# Reading a nanobody interface on a nuclear transport factor 2 family protein

The target is a nuclear transport factor 2 family protein from the Sinorhizobium/Ensifer group, and the binder is a 116-residue nanobody.

Target sequence: MGTIDRAEIELPVQRQLEAYNARDIEAFMPWWADDCQYYAFPSTLLAGGAVEIRERHIERFKEPDLHGTVLTRIVVGNVVIDHETVARTFPEGKGEVDVVCIYEVENGKIAKAWFKISEQRHL

Starting binder sequence: QVQLVESGGGLVRTGGSLRLSCAASGSISSIFPMKWYRQAPGLQREWIATIFSSGSTIYASSVEGRFTGSRENEETVYLYLNNLEPEDTAVYYCEVEDFYTIEIYWGQGTQVTVSS

Predicted structure:
Amino acid sequence: MGTIDRAEIELPVQRQLEAYNARDIEAFMPWWADDCQYYAFPSTLLAGGAVEIRERHIERFKEPDLHGTVLTRIVVGNVVIDHETVARTFPEGKGEVDVVCIYEVENGKIAKAWFKISEQRHL
Amino acid sequence: QVQLVESGGGLVRTGGSLRLSCAASGSISSIFPMKWYRQAPGLQREWIATIFSSGSTIYASSVEGRFTGSRENEETVYLYLNNLEPEDTAVYYCEVEDFYTIEIYWGQGTQVTVSS
């Protein structure tokens, strides 16, 4: 019986995205494991553990139009891979990024995450 | 873009204290936490502290209680090293992320040597 419910695996990823788009740090944090390791792909640690993840997103959530849109989602076992387009506010003005987001989900929470920015566009 | 300069290292006896500083210059678009790492000869770099933009700091268990981080301003942080032991001998580096591009910048390092 090795089948994992895809909805259970997607849930923390989807809920943190909804909170991200609402810029709601308190709704965002429950979906991240306390010891989650948060990387720039492939191996550069950006934030180690929930305290750093919280502080990082408090800063990111200051961007007024921050919004991630999932274009494609792949679920393989306990891994979720999202291609997102994210609306951003850069020092020089509004822009967008394409990002590949990889999440490893354990016990209803994100245990590890990797992000690779592929393209950045300024408007 | 961003350049980081560490200073304050030196030779000190066991039980002694030092204050390290890290100053960033160039583009100031990054407002994310500055981190301290160290590297002893033949070992990989070891994370030791993260100093958030608010000034609050978290530490690796190996240094908690002995090291204290603080932030003077957006561009300058300190690391106070107390009760130093020979095992603390290392080159100490600071690191900052360009929060918009997620690029990582490192300083050149400052040597700390703890003698018995």
């Amino acid at each position: 019986m090795g089948t994992i419910d895809r909805a259970e695996i997607e849930l923390p990823v989807q809920r943190q995205l909804e909170a991200y788009n609402a810029r709601d740090i308190e709704a965002f944090m429950p979906w991240w494991a306390d010891d989650c390791q948060y990387y720039a792909f492939p191996s550069t640690l950006l934030a180690g553990g929930a305290v750093e993840i919280r502080e990082r997103h408090i800063e990111r959530f200051k961007e007024p139009d921050l919004h991630g849109t999932v274009l494609t989602r792949i679920v393989v076992g306990n891994v979720v891979i999202d291609h997102e387009t994210v609306a951003r506010t850069f020092p020089e003005g509004k822009g967008e990024v394409d990002v590949v987001c990889i999440y490893e989900v354990e016990n209803g929470k994100i245990a590890k995450a990797w992000f690779k920015i592929s393209e950045q566009r300024h408007l | 873009q961003v350049q980081l300069v560490e200073s304050g290292g030196g030779l000190v006896r066991t039980g002694g204290s030092l204050r390290l500083s890290c100053a960033a210059s160039g583009s100031i678009s990054s407002i994310f936490p500055m981190k301290w790492y160290r590297q002893a000869p033949g070992l990989q770099r070891e994370w030791i502290a993260t100093i958030f933009s608010s000034g609050s700091t978290i530490y690796a268990s190996s240094v908690e209680g002995r090291f204290t981080g603080s932030r003077e301003n957006e561009e300058t942080v300190y690391l106070y090293l107390n009760n130093l032991e020979p095992e603390d001998t290392a080159v100490y580096y600071c690191e900052v992320e360009d929060f918009y591009t997620i690029e990582i910048y490192w300083g050149q390092g400052t040597q700390v040597t703890v003698s018995s």

Residues are numbered sequentially along each chain, without an antibody numbering scheme. All structures and effects on binding here are computed rather than measured.

The target site includes a charged helical surface (V51, E52, E55, R56, E59, R60), strand residues (T44 to A47, R88, T89, I117) and loop residues (E63, F90, P91). The binder's CDR1 and CDR2 loops mainly face the helical surface, while CDR3 reaches from there to the strands and the F90–P91 loop. Each trial starts from the best design so far and is compared with it.

## The target's loop and the surface around E52

Problem 1. What is the predicted net effect of Y100I on binding?

Solution. A large loss, so Y100 stays. This CDR3 tyrosine rests against target F90 and P91. Isoleucine touches both and adds a backbone hydrogen bond to target R88, so the contacts alone do not explain the loss. A flat aromatic ring may cover these two rings better than a branched side chain can.

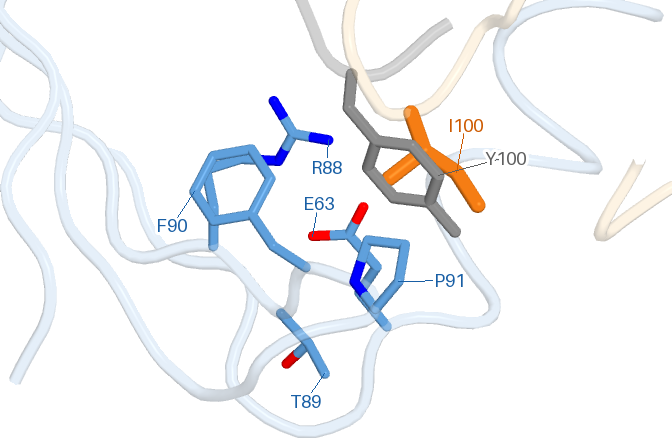
Binder change Y100I near target R88, F90 and P91, with the old side chain gray, the new one orange and target residues blue. Only one of the repeated predictions is pictured each time, with dashes for its possible hydrogen bonds; only those that persist from model to model count as bonds in the text.

Problem 2. Up, down or flat: predicted binding after K35H?

Solution. Down, and K35 is retained. In CDR1, the lysine forms a salt bridge with target E52 and a hydrogen bond to the target's L46 backbone. Histidine instead meets target T44 and L45, bonding to the L45 backbone. The pose shifts, and binder T50 loses target E52. New contacts elsewhere apparently cannot replace a long, positively charged link between helix and strand.

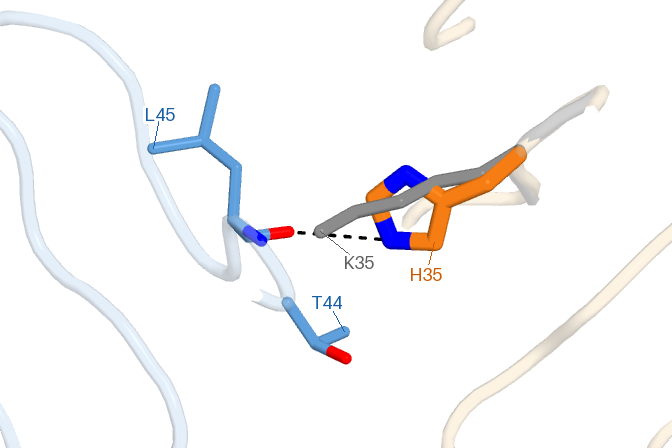
K35H near target T44 and L45, with the old binder laid onto the new pose.

Problem 3. Would you expect F32Y with I102E to loosen the binder's hold?

Solution. No, the predicted hold is about the same, and neither is adopted here. In CDR1, F32 lies against target R56, whereas tyrosine only grazes target E59. In CDR3, glutamate gives up isoleucine's contact with target L46, keeps target I117 and forms salt bridges with target R56 and R60. Binder F99 loses its R56 contact and its backbone bond to R60, so gains and losses may cancel.

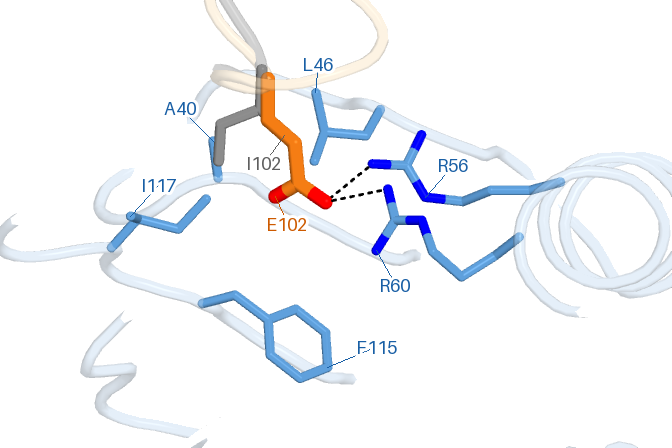
I102E among target L46, R56, R60 and I117.

Problem 4. Does I58V improve or worsen predicted binding?

Solution. It worsens it, so I58 stays. Both side chains at this CDR2 position touch target E52, but with valine, binder F52 loses target V51. Isoleucine's extra carbon may help hold this small patch together.

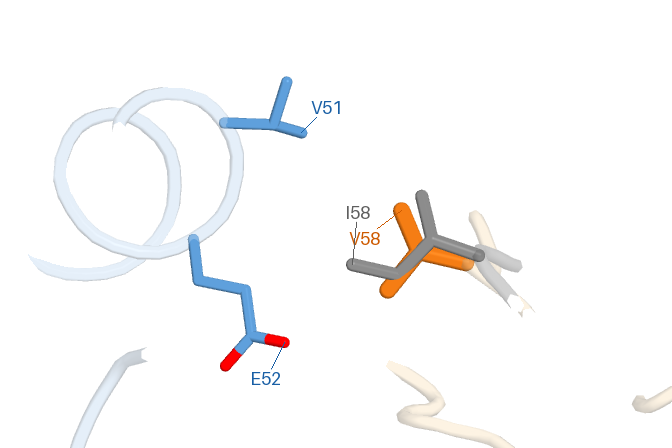
I58V beside target V51 and E52.

Problem 5. What net effect is predicted for F52Y, F99N and Y100W together?

Solution. A loss, and all are dropped. In CDR2, F52 covers target V51, E52 and E55, while tyrosine keeps only E55. In CDR3, N99 leaves target R56, E59 and R60 for R88 and F90. W100 keeps target F90, loses P91 and spreads toward E92, V97 and H122. Despite new hydrogen bonds from binder S54 and S56, weaker coverage of the helix may be the cost, though no single change can be blamed.

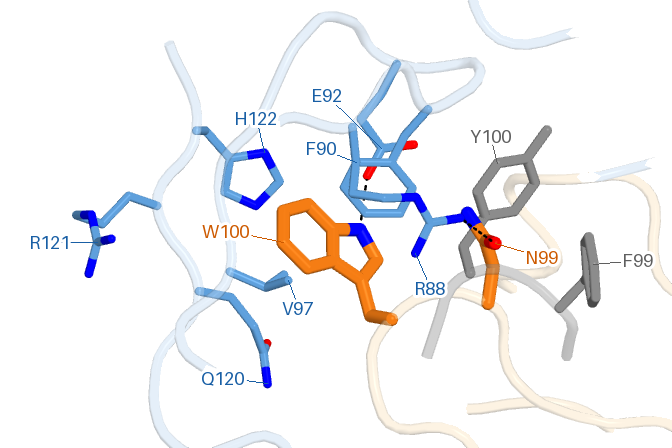
Y100W and F99N near target R88, F90, E92, V97 and H122.

Problem 6. After T50A, is computed binding up, down or flat?

Solution. Flat, and T50 is kept. This CDR2 threonine touches target E52 and hydrogen bonds to it, while alanine makes no lasting contact. The bond seems dispensable, perhaps offset by new contacts such as binder S54 bonding to target E55.

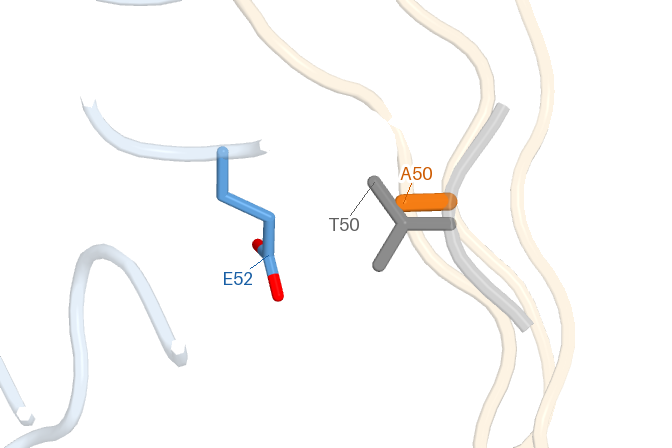
T50A beside target E52.

## CDR1 and CDR3 along the charged helix

Problem 7. Are I31N and Y100W together expected to loosen the hold?

Solution. Yes, the predicted hold is much looser, and both are discarded. Originally, I31 in CDR1 brushes target E59 and Y100 sits on target F90 and P91. The variant cannot be placed reliably, so its contacts offer no explanation. Tryptophan at 100 has now appeared in two losses, though never alone.

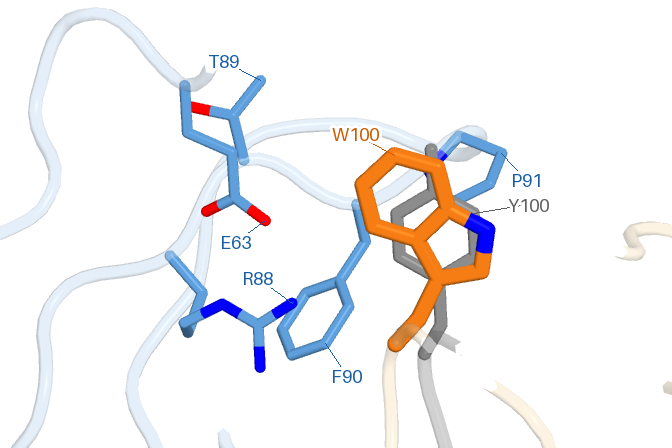
Y100W near target R88, F90 and P91.

Problem 8. Do I31L, F32Y and F99Y together improve or worsen modelled binding?

Solution. They improve it, and all three carry forward. L31 gives up a faint contact with target E59, and the ring at 32 moves from target R56 to E59. Where F99 lay along target R56, E59 and R60, Y99 contacts target R60 and E63 and hydrogen bonds to both. A ring with a hydroxyl plausibly suits these long, charged side chains, but the credit belongs to the set.

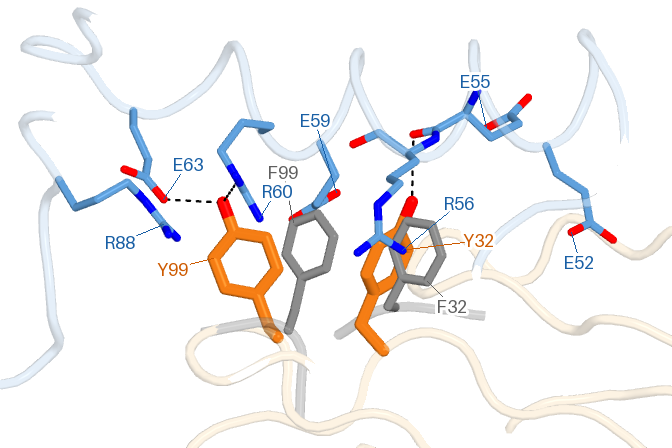
F99Y and F32Y near target R56, E59, R60 and E63.

Problem 9. What is the net effect of K35F on computed binding?

Solution. A large loss, so lysine stays. No dependable pose emerges. Phenylalanine can supply neither the charge for target E52 nor a side-chain hydrogen bond to the target's L46 backbone, which probably explains the result.

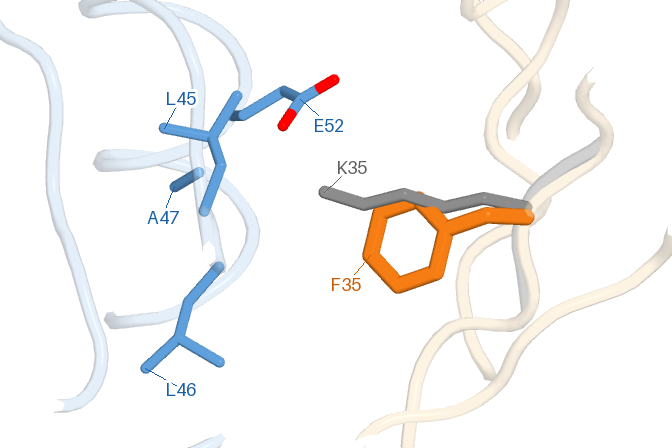
K35F near target L46 and E52, with the variant laid onto the earlier design's pose.

Problem 10. Up, down or flat: predicted binding after S53N with I102E?

Solution. Up, and both are adopted. In CDR2, serine's hydrogen bond to target E59 gives way to a glancing asparagine contact. E102 loses target A40, keeps L46 and I117, and forms salt bridges with R56 and R60. Binder F52 also regains target V51. Charge pairing is an appealing explanation, but I102E was part of a neutral pair in trial 3, so its neighbors may matter.

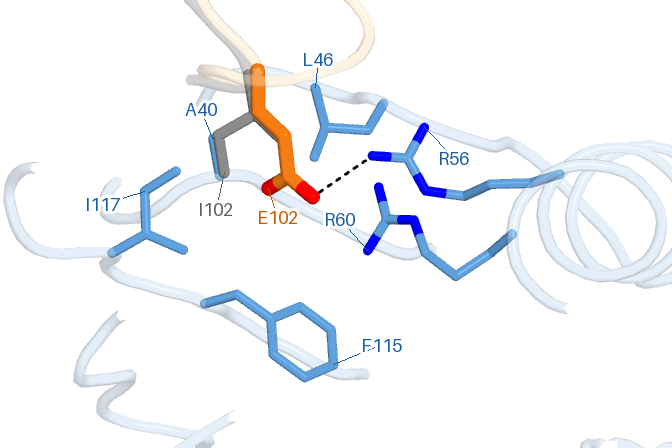
I102E among target A40, L46, R56, R60 and I117.

## The fringes of the interface

Problem 11. Would you expect S56R with T101I to loosen the binder's grip?

Solution. Yes, the prediction is far weaker, and neither is kept. S56 in CDR2 only skims target E55, as T101 in CDR3 does target I117. Arginine near an acid and isoleucine near a hydrophobic residue sound compatible, yet the variant has no reliable pose. Crowding or altered loop shape is possible, but the cause is unresolved.

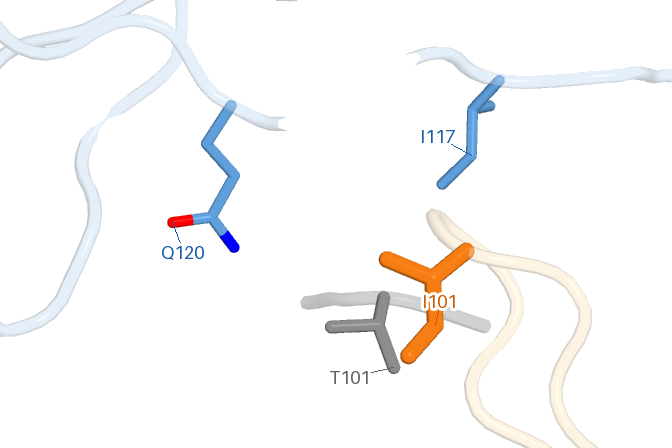
T101I near target I117 and Q120, with the variant laid onto the earlier design's pose.

Problem 12. Is M34F predicted to improve or worsen binding?

Solution. It improves it, and F34 carries forward. Neither side chain at this CDR1 position makes steady contact with the target. Binder N53 now rests on target E59 and hydrogen bonds to it, while binder Y32 loses contact with target R56 and bonds to the E55 and R56 backbone. The effect is presumably indirect, with the ring adjusting how the loops sit.

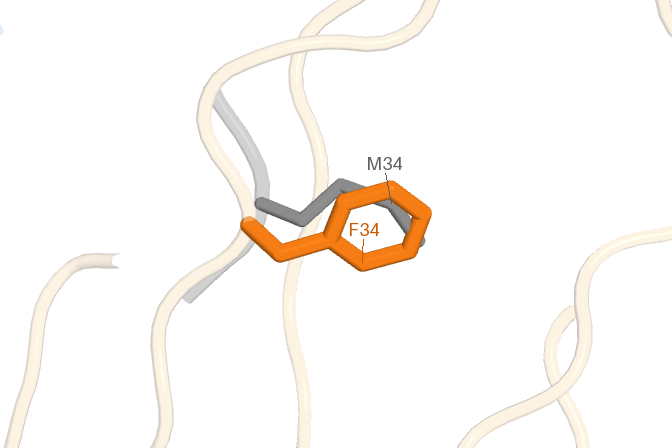
M34F, with no target residue close enough to be drawn.

## CDR3 and its polar neighbors

Problem 13. What net effect do N53Q, Y99H and Y100R have on predicted binding?

Solution. A large loss, and none is kept. Q53 touches target E59 without asparagine's hydrogen bond. H99 bonds to target R60 and touches R56, but loses E59 and E63. R100 keeps target F90 and gains a salt bridge with E92, but leaves P91. The new charge pair evidently does not offset the combined disruption.

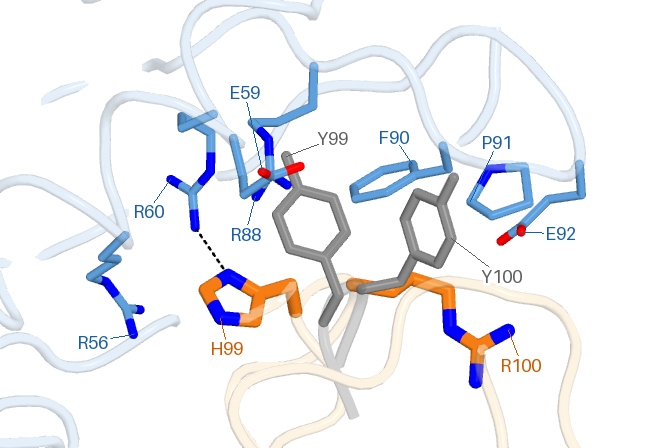
Y100R and Y99H near target R56, R60, F90, P91 and E92.

Problem 14. With Y99I and Y100T, does modelled binding go up, go down or stay flat?

Solution. Far down, so both tyrosines stay. I99 touches target R56 and bonds to R60 through backbone, losing tyrosine's contacts with E59 and E63. T100 still meets target F90 and P91 and adds a backbone bond to R88. This resembles Y100I, again suggesting that a smaller side chain can touch this loop without covering it well, although position 99 may share the blame.

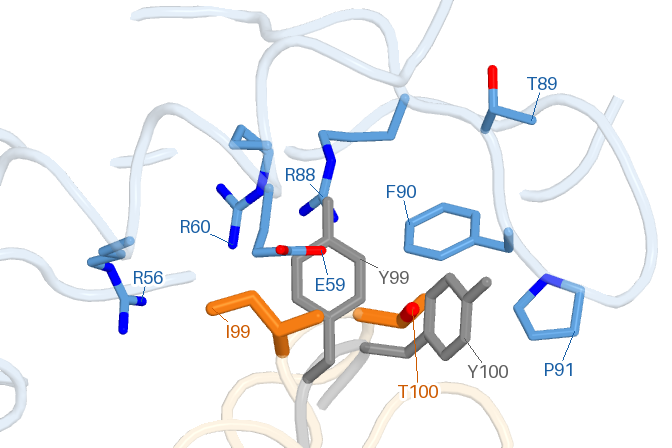
Y99I and Y100T near target R56, R60, R88, F90 and P91.

Problem 15. Is Y99R expected to loosen the hold?

Solution. Yes, it loosens in the model, and Y99 remains. Tyrosine lies against target E59 and R60 and hydrogen bonds to R60 and E63. Arginine makes only slight contact with target E59, R60 and R88. It lacks the ring, and the two target arginines may repel it.

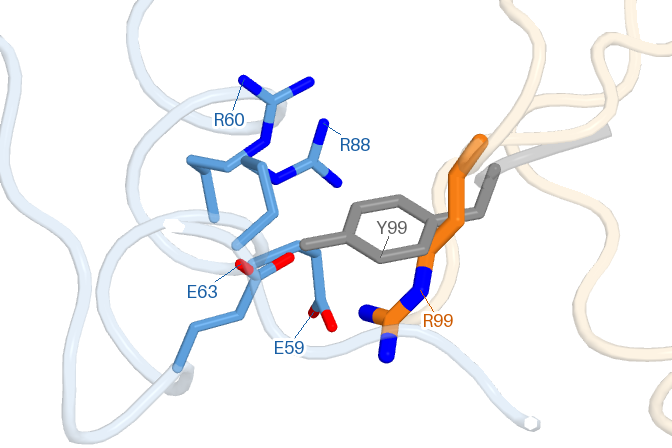
Y99R near target E59, R60, E63 and R88.

Problem 16. Does K35Y with Y100L improve or worsen predicted binding?

Solution. It worsens it greatly, and both are dropped. The pair removes the lysine that links target E52 and L46 along with the ring on target F90 and P91, and no trustworthy pose results. Either could be responsible, since each position has already proved sensitive alone.

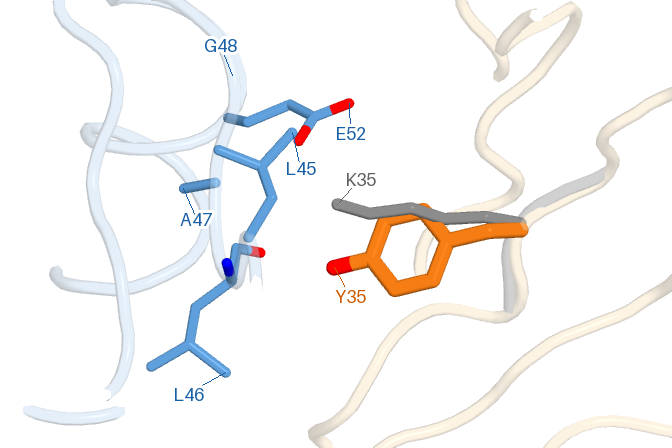
K35Y near target L46 and E52, with the variant laid onto the earlier design's pose.

Problem 17. What is the computed net effect of N53D, E102I and I104N?

Solution. A large loss, so none is adopted. D53 replaces a hydrogen bond to target E59 with a nearby like charge. I102 trades the salt bridges to target R56 and R60 for contact with A40 and L46. In CDR3, I104 touches target T44 and L46, while asparagine keeps only T44. Repulsion and lost hydrophobic contact are plausible causes, but they are not separated.

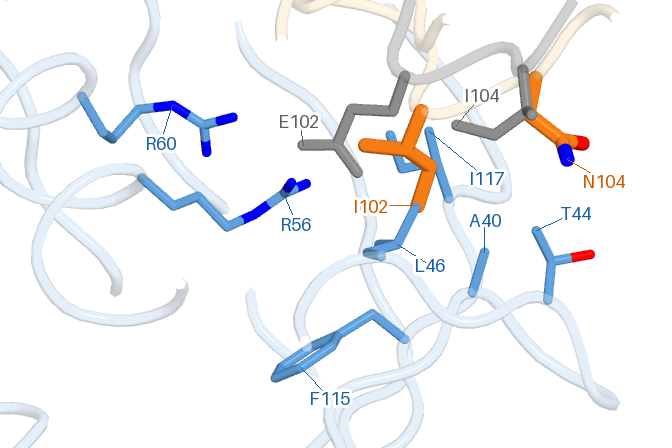
E102I and I104N near target T44, L46, R56, R60 and I117.

Problem 18. Up, down or flat: predicted binding after Y99H with E102I?

Solution. Flat, so the best design so far stands. H99 still touches and hydrogen bonds to target R60, though it loses E59 and E63. I102 gives up both salt bridges but contacts target L46 as well as I117. Both changes are tolerated in this pairing, which points suspicion toward their companions in trials 13 and 17.

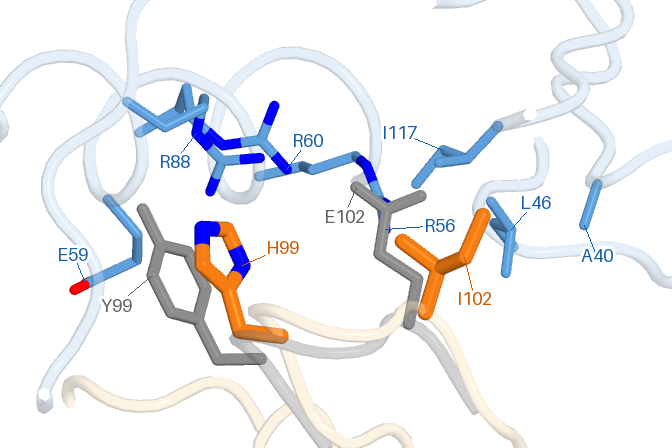
Y99H and E102I near target L46, R56, R60 and I117.

## What the target wants from a binder

The best design overall comes from trial 12 and carries I31L, F32Y, M34F, S53N, F99Y and I102E. It is predicted to bind far better than the starting design, with a confidently modelled interface.

Final binder sequence: QVQLVESGGGLVRTGGSLRLSCAASGSISSLYPFKWYRQAPGLQREWIATIFNSGSTIYASSVEGRFTGSRENEETVYLYLNNLEPEDTAVYYCEVEDYYTEEIYWGQGTQVTVSS

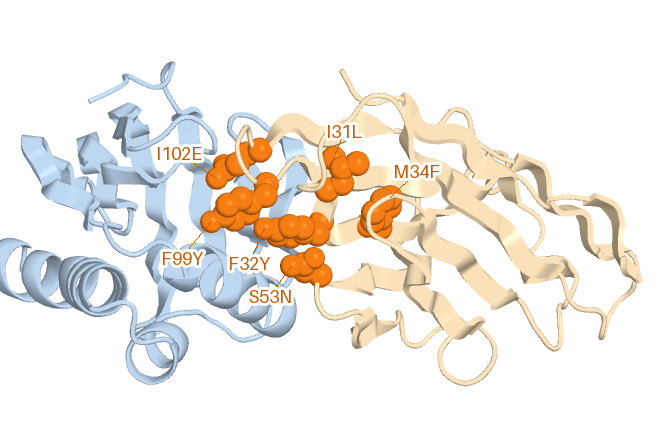
The whole final complex, with the target pale blue, the binder pale orange and side chains that differ from the start as orange spheres.

The predictions most clearly favor binder K35, linking target E52 to the L46 backbone, and binder Y100, covering target F90 and P91. Binder position 99 favors a ring that can hydrogen bond to target R60: tyrosine also reaches E63, and histidine is tolerated in one pairing. Binder 102 can use glutamate to join E97 in pairing with the target's arginines, or isoleucine to contact target L46 and I117.

Around these, the predictions favor isoleucine over valine at binder 58 and phenylalanine at 34, away from the target. The best design also keeps hydrophobic F52 and I104 against target V51 and L46, and polar N53 and Y32 against target E59, though none is tested alone. The hydrogen bond from binder T50 appears optional.

The predictions argue against rings at binder 35, arginine at 99 and replacing the tyrosine at 100. On the weaker evidence of combined changes, they also disfavor an acid at binder 53, facing target E59, and enlarging binder S56 and T101 together.